Recognition of Plasmodium prefoldin subunit 6 by a helical minibinder

The target was the probable prefoldin subunit 6 of Plasmodium. The site was a helical surface on which nonpolar side chains lay among charged ones, most of them acidic, and the binder was a helical miniprotein of 84 residues.

Target sequence: MSQEKISEIIKDISALKTSCEKLNSQLDELITQKVENEMLLEEVKVLEDDSVLHKLVGLVLVKEEKSKCYDTISRRLQYITGEIENRKKVITNSEEKLRKLFSDLEAHAGQRKIPVPQA

Starting binder: SEAARVARELARMLRAGRVDEAERYLRRYEGSVDMEVVALFVAGYAAERGALEAARRYEELLERSGDEELVRLVRRALRRYARR

In silico complex, binder last:
């Protein structure tokens, strides 16, 4: 009963930690994508300078392609930013749940001096 | 893309307080990645992860390397993401 409850808490902690690790990895990947797109956006801004457009020979055509690239990158950045905020919310909620599980475990382990599984 | 991987690993080490490990890691990839790009990625991680302390440790790492231009690039990147 009490030992079965402790075992369930430890199992829930382990599963939630694994889920949090995956969520944090996904968040890091989204941040990478955001920085990549921000760098691309800065490069597109520079390329609107006439000095770079002379290399492509189709000056008017290249300028229109850059405008489409700017819009595409901007839309992608808006999407990525929203996904980052969503993932942050999920991670924060998961970390709060994890803290609650640790608090529950410590309450039971404090009566019996059972080591907390987390480092 | 390789620069992004290097920056991700550096940010992870700095968040964990492993400054010496981060320095050794950086030195192994210093010649194989664009350090300006790495600086931008680390600044992005600092901004999104609330890692101001990690960003300062990364800046200190670069100062010890003696690369004044890279330090300037990192400071500029941090201003962009840290709203300064």
């Amino acid at each position: 009963m009490s030992q079965e409850k402790i075992s369930e808490i430890i199992k829930d902690i382990s599963a939630l930690k694994t889920s949090c690790e995956k969520l944090n990895s996904q968040l890091d990947e989204l941040i990478t994508q955001k920085v990549e797109n921000e760098m691309l956006l800065e490069e597109v801004k520079v390329l609107e300078d006439d000095s770079v457009l002379h290399k492509l020979v189709g000056l008017v055509l290249v300028k229109e392609e850059k405008s489409k690239c700017y819009d595409t990158i901007s839309r992608r950045l808006q999407y990525i930013t929203g996904e980052i905020e969503n993932r942050k919310k999920v991670i924060t909620n998961s970390e709060e749940k994890l803290r609650k599980l640790f608090s529950d475990l410590e309450a039971h382990a404090g009566q019996r001096k059972i080591p907390v599984p987390q480092a | 893309s390789e620069a992004a991987r290097v920056a991700r690993e550096l940010a992870r080490m700095l968040r964990a307080g492993r400054v010496d490990e981060a320095e050794r890691y950086l030195r192994r990839y210093e010649g194989s990645v664009d350090m300006e790009v790495v600086a931008l990625f680390v600044a992005g991680y600092a901004a999104e992860r609330g890692a101001l302390e990690a960003a300062r440790r990364y800046e200190e790492l670069l100062e010890r390397s003696g690369d004044e231009e890279l330090v300037r690039l990192v400071r500029r990147a941090l201003r962009r993401y840290a709203r300064r």

At the start, the binder's third helix supplied most of the interface. Its Val37, Leu40, Phe41, Tyr45, Glu48 and Arg49 lay along the target from Met39 to Asn24, with Glu48 also reaching target Lys88. Binder Ala4 and Arg8 in helix 1 and Tyr81 in helix 5 made flanking contacts.

All structures and changes in binding were predicted by computer, and none was measured at the bench. Each mutant was made from the best design so far, called the parent, and ranked against it for predicted binding.

Mutant 1. Val37Lys changed a residue of binder helix 3 that rested against target Met39. The mutant ranked better and became the parent. Lysine kept the same contact, as the hydrocarbon part of its side chain allows, and found no new partner, so the contacts did not explain the gain.

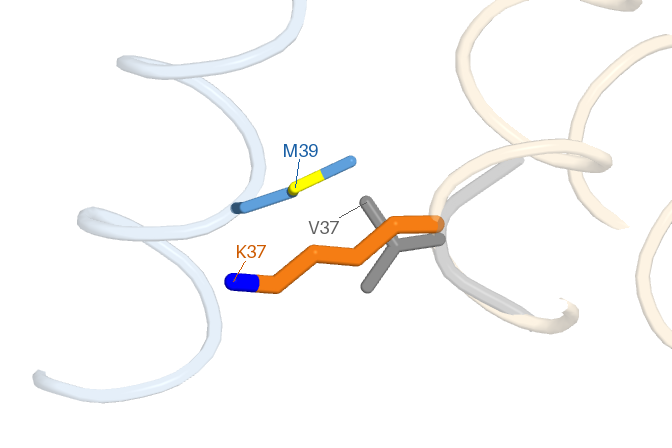
Val37Lys beside target Met39, with the old side chain in gray, the new one in orange and the target's residues in blue. The close-ups each come from a single predicted structure, whose polar contacts are dashed; only those that persist from model to model count as bonds in the text.

Mutant 2. Arg49Ile was combined with Arg80Leu. Binder Arg49 had hydrogen-bonded to the backbone and side chain of target Asn24, lain against Leu27 and Ile31, and formed a salt bridge with Asp28. Binder Arg80, in helix 5, had paired with target Glu42. The double mutant ranked far worse and was dropped. It could not be placed on the target with confidence. Nonpolar side chains can replace neither salt bridges nor hydrogen bonds, which probably mattered on this acidic surface, but the cost could not be divided between the changes.

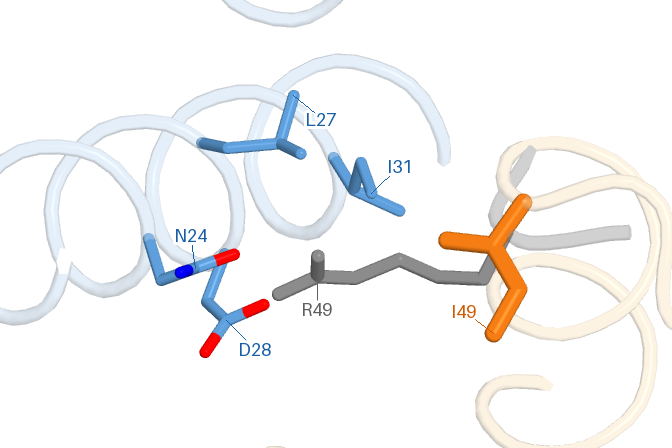
Arg49Ile with target Asn24, Leu27, Asp28 and Ile31.

Mutant 3. Tyr45Pro replaced a tyrosine in binder helix 3 that touched target Asp28 and Ile31 and hydrogen-bonded to Thr32. It ranked far worse, and the parent stood. No reliable model of the complex emerged. Proline lacks the amide hydrogen needed within a helix, so it probably distorted the main binding helix as well as removing the tyrosine's contacts.

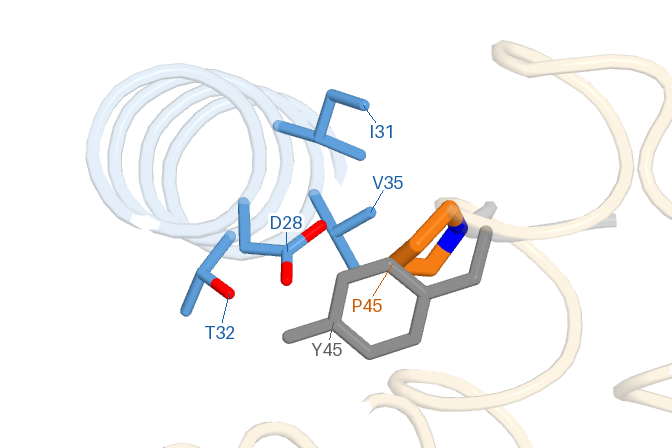
Tyr45Pro with target Asp28, Ile31, Thr32 and Val35.

Mutant 4. Tyr45Leu exchanged the same tyrosine, with its packing on target Asp28 and Ile31 and its hydrogen bond to Thr32, for an aliphatic residue. Ranking far better, this mutant became the parent. Leucine made no hydrogen bond but fitted against Asp28, Ile31 and Thr32. Binder Arg8 gained contact with target Glu29 and Thr32, and binder Arg15 formed a salt bridge with Asp28, while binder Tyr81 lost its packing on target Glu38. A compact, helix-favoring nonpolar residue may have filled this space better than the long ring and let helix 1 settle closer.

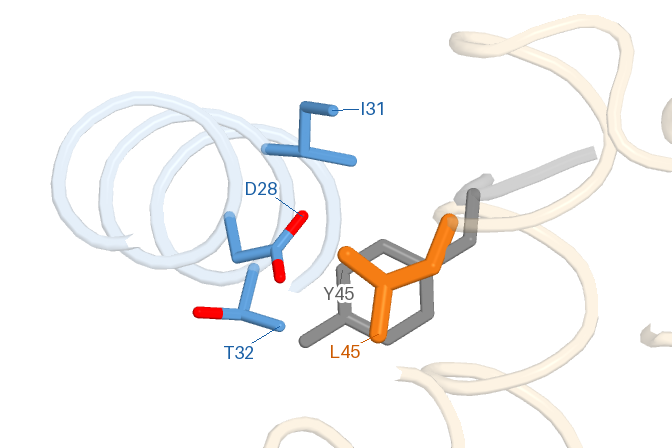
Tyr45Leu with target Asp28, Ile31 and Thr32.

Mutant 5. Leu40Arg and Leu45Tyr replaced two binder leucines, the first lying on target Met39 and the second on Asp28, Ile31 and Thr32. Together they ranked far worse, and neither was kept. Arg40 still met Met39 and added a salt bridge to target Glu42. Tyr45 recovered its hydrogen bond to Thr32, while binder Arg8 lost its packing there and paired with target Glu29. Reversal of the preceding change was probably enough to explain the fall, leaving the effect of Arg40 uncertain.

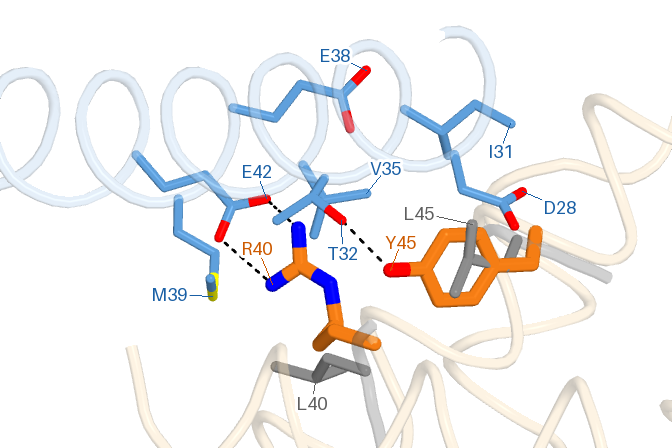
Leu45Tyr and Leu40Arg along the target helix, including Asp28, Ile31, Thr32, Met39 and Glu42.

Mutant 6. Phe41Lys put a charged chain in place of a binder ring that spanned target Thr32, Val35, Glu36 and Met39. The rank hardly moved, and the parent was retained. Lysine gave up Met39, kept the other contacts and formed a salt bridge with Glu36, which also gained a hydrogen bond from binder Ser1. The polar interactions may have offset the lost ring, or the ring may have mattered little.

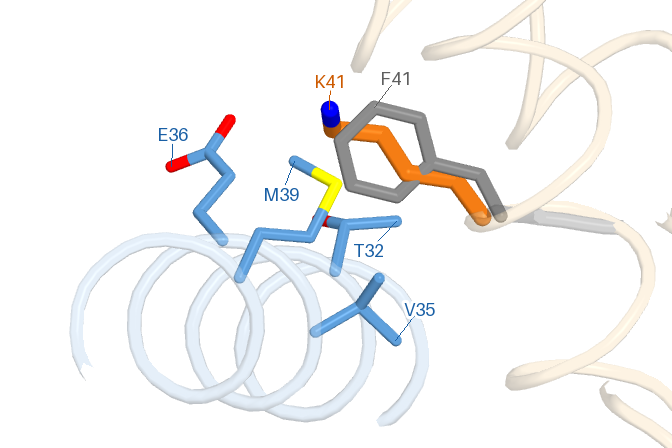
Phe41Lys with target Thr32, Val35, Glu36 and Met39.

Mutant 7. Phe41Tyr added a hydroxyl to that ring, over target Thr32, Val35, Glu36 and Met39. This mutant ranked about level with the parent and was not adopted. Tyrosine covered the same residues, and its hydroxyl found no partner on the target, which probably explained the tie. Elsewhere, the binder's terminal Arg84 came near the like charge of target Lys34.

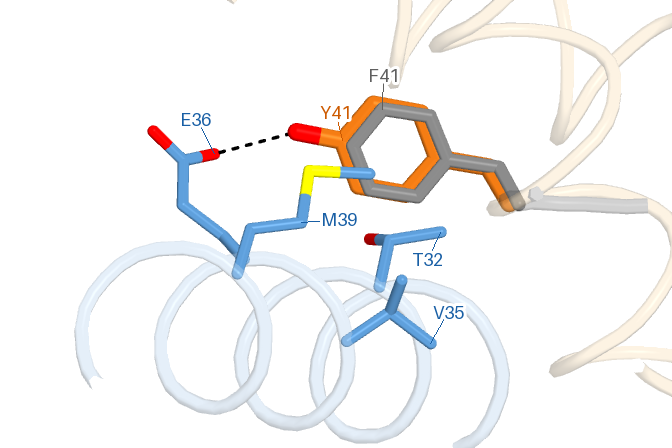
Phe41Tyr beside target Thr32, Val35, Glu36 and Met39.

Mutant 8. Leu45Ser placed a small polar residue where the binder's leucine met target Asp28, Ile31 and Thr32. The result ranked far worse, so leucine stayed. Serine only grazed Asp28 and Ile31, and a new contact between binder Arg15 and target Asn24 did not make up the difference. Taken with tyrosine and proline, this suggested that the position needed a medium-sized nonpolar side chain on an intact helix.

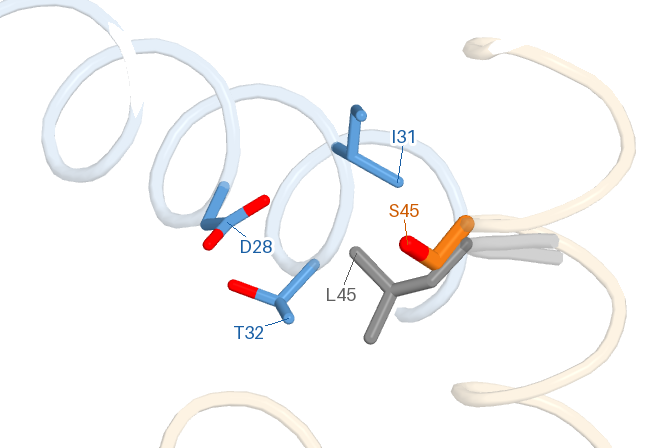
Leu45Ser with target Asp28, Ile31 and Thr32.

Mutant 9. Phe41Ile substituted a branched aliphatic chain for the binder ring lying across target Thr32, Val35, Glu36 and Met39. It ranked much as the parent did, and phenylalanine remained. Isoleucine reached only Thr32 and Val35. Target Thr32 also lost its hydrogen bond with binder Arg8 and its contact with binder Leu45, whereas binder Lys37 gained packing and a salt bridge with target Glu36. Position 41 thus seemed not to require an aromatic residue.

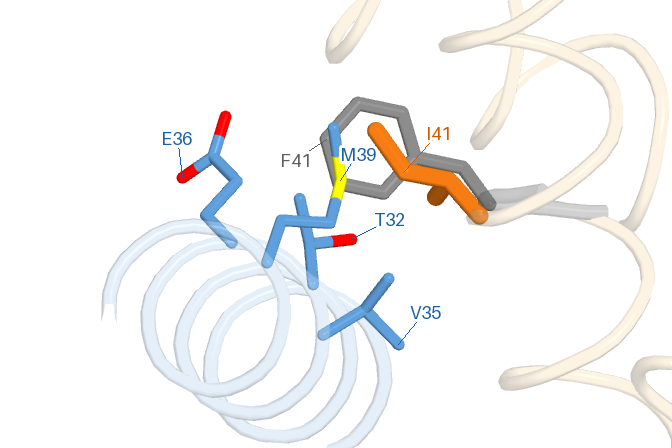
Phe41Ile with target Thr32, Val35, Glu36 and Met39.

Mutant 10. Arg49His shortened the binder residue that hydrogen-bonded to target Asn24, touched Leu27 and paired with Asp28. There was no real difference in rank, and arginine was kept. Histidine made only a hydrogen bond to Asp28. The contacts with Asn24 and Leu27 therefore appeared dispensable, at least while a polar link to the aspartate survived.

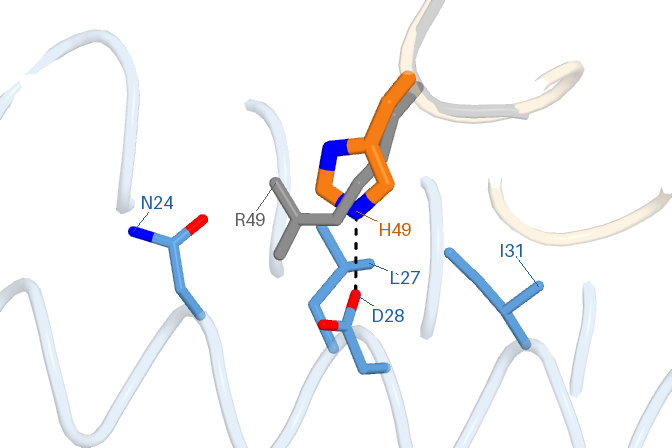
Arg49His with target Asn24, Leu27, Asp28 and Ile31.

Mutant 11. Ala11Tyr in binder helix 1 and Glu36Arg in binder helix 3 changed residues that had no consistent contact with the target. The pair ranked better, and both passed into the new parent. Tyr11 just brushed target Asp28, and Arg36 had no steady partner. Binder Arg49 regained contact with target Ile31, binder Arg15 lost its salt bridge to Asp28, and binder Arg84 approached target Lys34. These shifts offered no clear explanation. A more positive binder may have suited the acidic site, but neither change was tested alone.

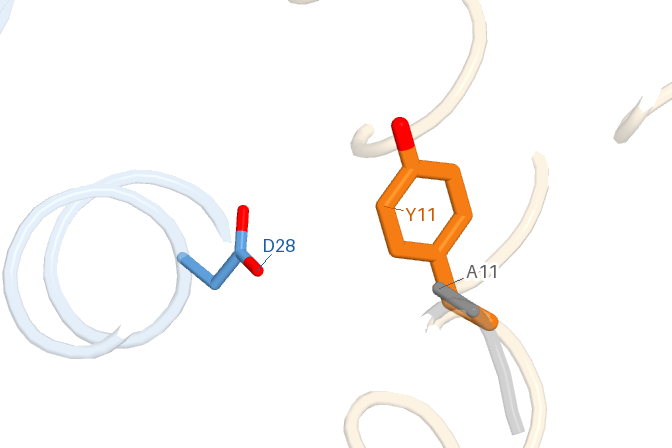
Ala11Tyr beside target Asp28.

Mutant 12. Lys37Arg exchanged one basic residue for another where the binder touched target Met39. The mutant ranked about the same, leaving the parent in place. Arginine held the Met39 contact and added a salt bridge to target Glu36. Ion pairs at the edge of an interface compete with water, which may be why this one brought no evident benefit.

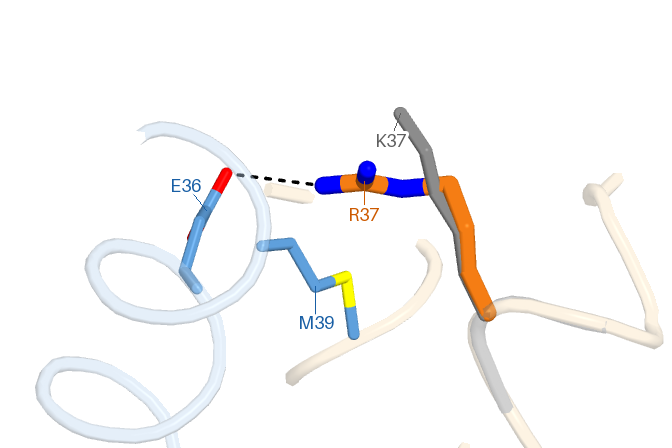
Lys37Arg with target Glu36 and Met39.

Mutant 13. Ser1Tyr enlarged the binder's first residue, which lay outside the helices and had only a glancing contact with target Glu36. The rank was essentially unchanged, and serine stayed. Tyrosine made no lasting contact, probably because a chain end did little to hold it against the target.

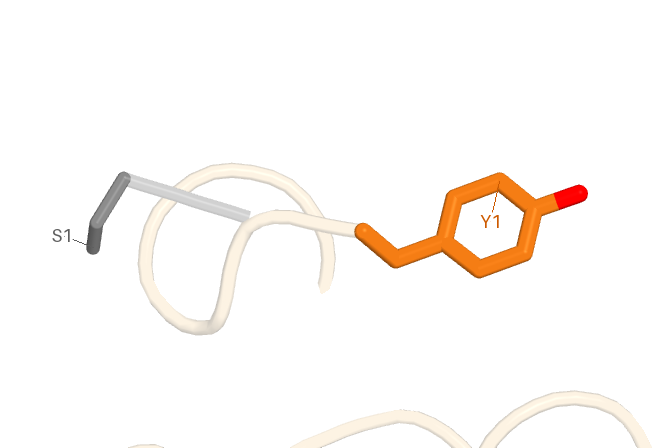
Ser1Tyr, with the old binder laid onto the new pose and no target residue near enough to be drawn.

Mutant 14. Leu40Glu altered a binder residue resting on target Met39, and Leu73Val altered one in helix 5 with no steady target contact. This mutant ranked on a par with the parent and was not carried forward. Glu40 still lay against Met39, and Val73 remained out of contact. Leucine, arginine and glutamate had all reached the methionine, suggesting that this contact did not depend on a wholly nonpolar side chain.

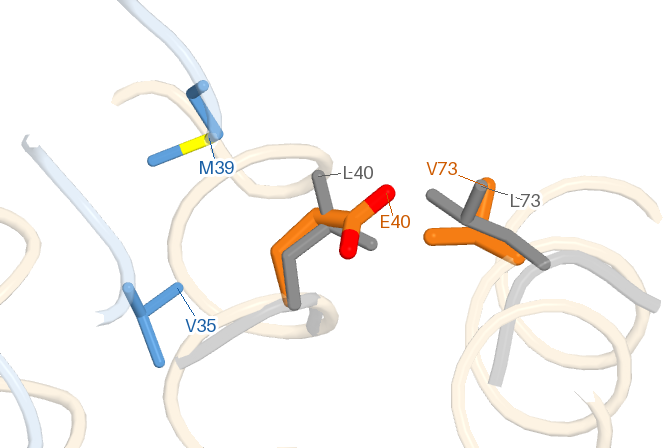
Leu40Glu and Leu73Val with target Val35 and Met39.

Mutant 15. Phe41Ile was joined by Gly44Ala, also in binder helix 3. The phenylalanine had covered target Thr32, Val35, Glu36 and Met39, and the glycine had lightly touched Ile31 and Val35. The combination ranked worse and was set aside. Ile41 again reached only Thr32 and Val35, and Ala44 made the same faint contacts as glycine. Binder Arg8 and Leu45 came away from Thr32, although binder Ser1 gained a hydrogen bond to target Glu36. Since Phe41Ile had been neutral in an earlier parent, the added methyl group may have held the helices apart, but its effect alone was not tested.

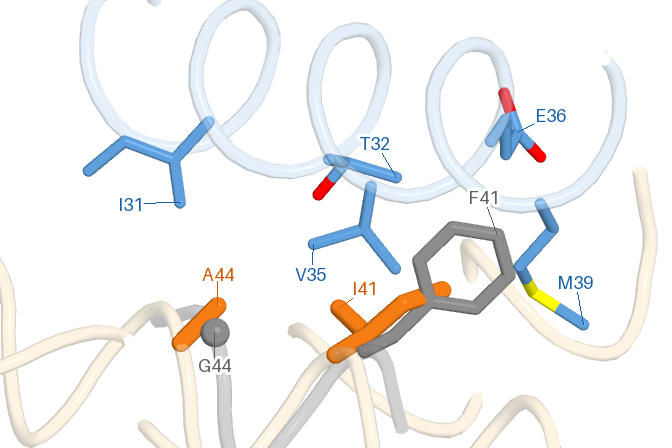
Phe41Ile and Gly44Ala with target Ile31, Thr32, Val35, Glu36 and Met39.

Mutant 16. Lys37Ala and Phe41His changed two binder residues that touched target Met39, the ring also meeting Thr32, Val35 and Glu36. Mutant and parent ranked about equally, and the parent was kept. Histidine preserved the ring's contacts, alanine no longer held any, and binder Ser1 hydrogen-bonded to target Glu36 through backbone and side chain. A long basic residue at position 37 was apparently not essential here, although the other differences could have masked its loss.

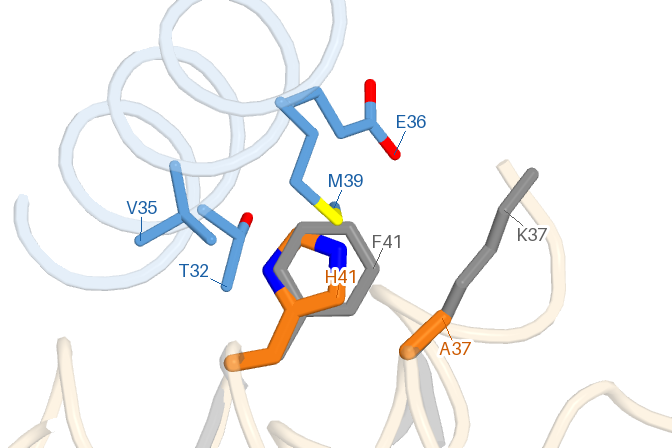
Phe41His and Lys37Ala with target Thr32, Val35, Glu36 and Met39.

Mutant 17. Lys37Arg was combined with Arg49Glu. The binder's lysine had lain on target Met39, while its arginine had engaged Asn24, Leu27 and Ile31 and paired with Asp28. The mutant ranked far worse and was discarded. The prediction gave no dependable arrangement of the two chains. Because Lys37Arg alone had been neutral in this parent, the charge reversal was the likely cause. Arginine and histidine could each bond to Asp28, whereas glutamate would be expected to repel it.

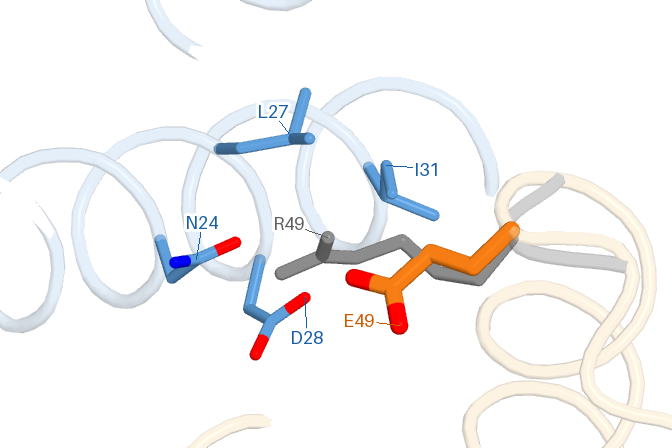
Arg49Glu, with the mutant laid onto the parent's pose, beside target Asn24, Leu27, Asp28 and Ile31.

Mutant 18. Ala4Leu enlarged a binder residue facing target Thr32, and Glu48Asp shortened one that lay against target Ile31, Ile84 and Lys88. That glutamate, although close to target Glu85, had formed salt bridges with Lys34 and Lys88 and a backbone hydrogen bond with Lys88. The pair ranked far worse, and the parent stood. Asp48 kept Ile31, the Lys34 bridge and the backbone bond, but lost the Lys88 bridge and the packing on Ile84 and Lys88. Leu4 still touched Thr32, but binder Phe41 no longer did, and binder Arg8 traded its packing on target Asp28 and Glu29 for a salt bridge to Glu29. The shorter reach of aspartate, crowding by leucine, or both could have been responsible.

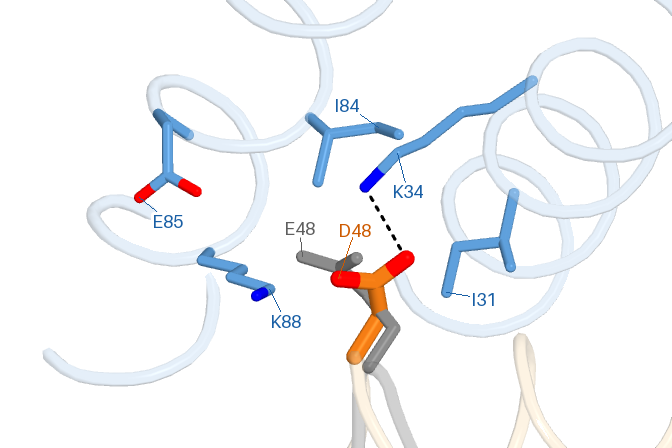
Glu48Asp with target Ile31, Lys34, Ile84, Glu85 and Lys88.

The best design was mutant 11, which carried Ala11Tyr, Glu36Arg, Val37Lys and Tyr45Leu. It ranked far better than the starting binder, and its interface was predicted with confidence.

Final binder: SEAARVARELYRMLRAGRVDEAERYLRRYEGSVDMRKVALFVAGLAAERGALEAARRYEELLERSGDEELVRLVRRALRRYARR

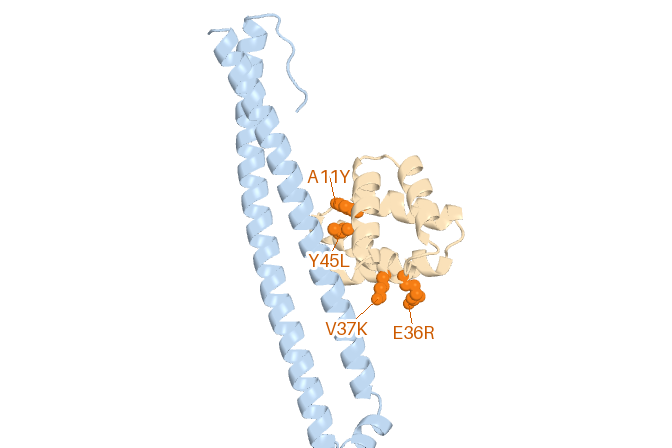
The final complex, with the target in pale blue, the binder in pale orange and the side chains that differ from the start as orange spheres.

The predictions favored a binder that laid a helix along target Ile31, Thr32, Val35 and Met39 and met the surrounding charges with complementary groups. The clearest preference was at binder position 45, where leucine far outranked the larger tyrosine, the smaller serine and helix-breaking proline. Position 49 favored a partner for target Asp28, either arginine or histidine. Glutamate at 48, long enough to pair with target Lys34 and Lys88, and small residues at 4 and 44 also seemed worth preserving, although that evidence came only from double changes. Binder Arg8 supported the interface from helix 1, against target Asp28, Glu29 and Thr32.

The end facing target Met39 was more permissive. Binder position 41 accepted aromatic, aliphatic and basic side chains, all of which touched Thr32 and Val35, and position 40 tolerated glutamate. Lysine outranked valine at 37 without appearing indispensable, and Tyr11 and Arg36 were favored as a pair. The predictions argued chiefly against an acidic residue opposite target Asp28, against making binder Arg49 and Arg80 both nonpolar, and against giving up the nonpolar fit at position 45, even in return for a hydrogen bond.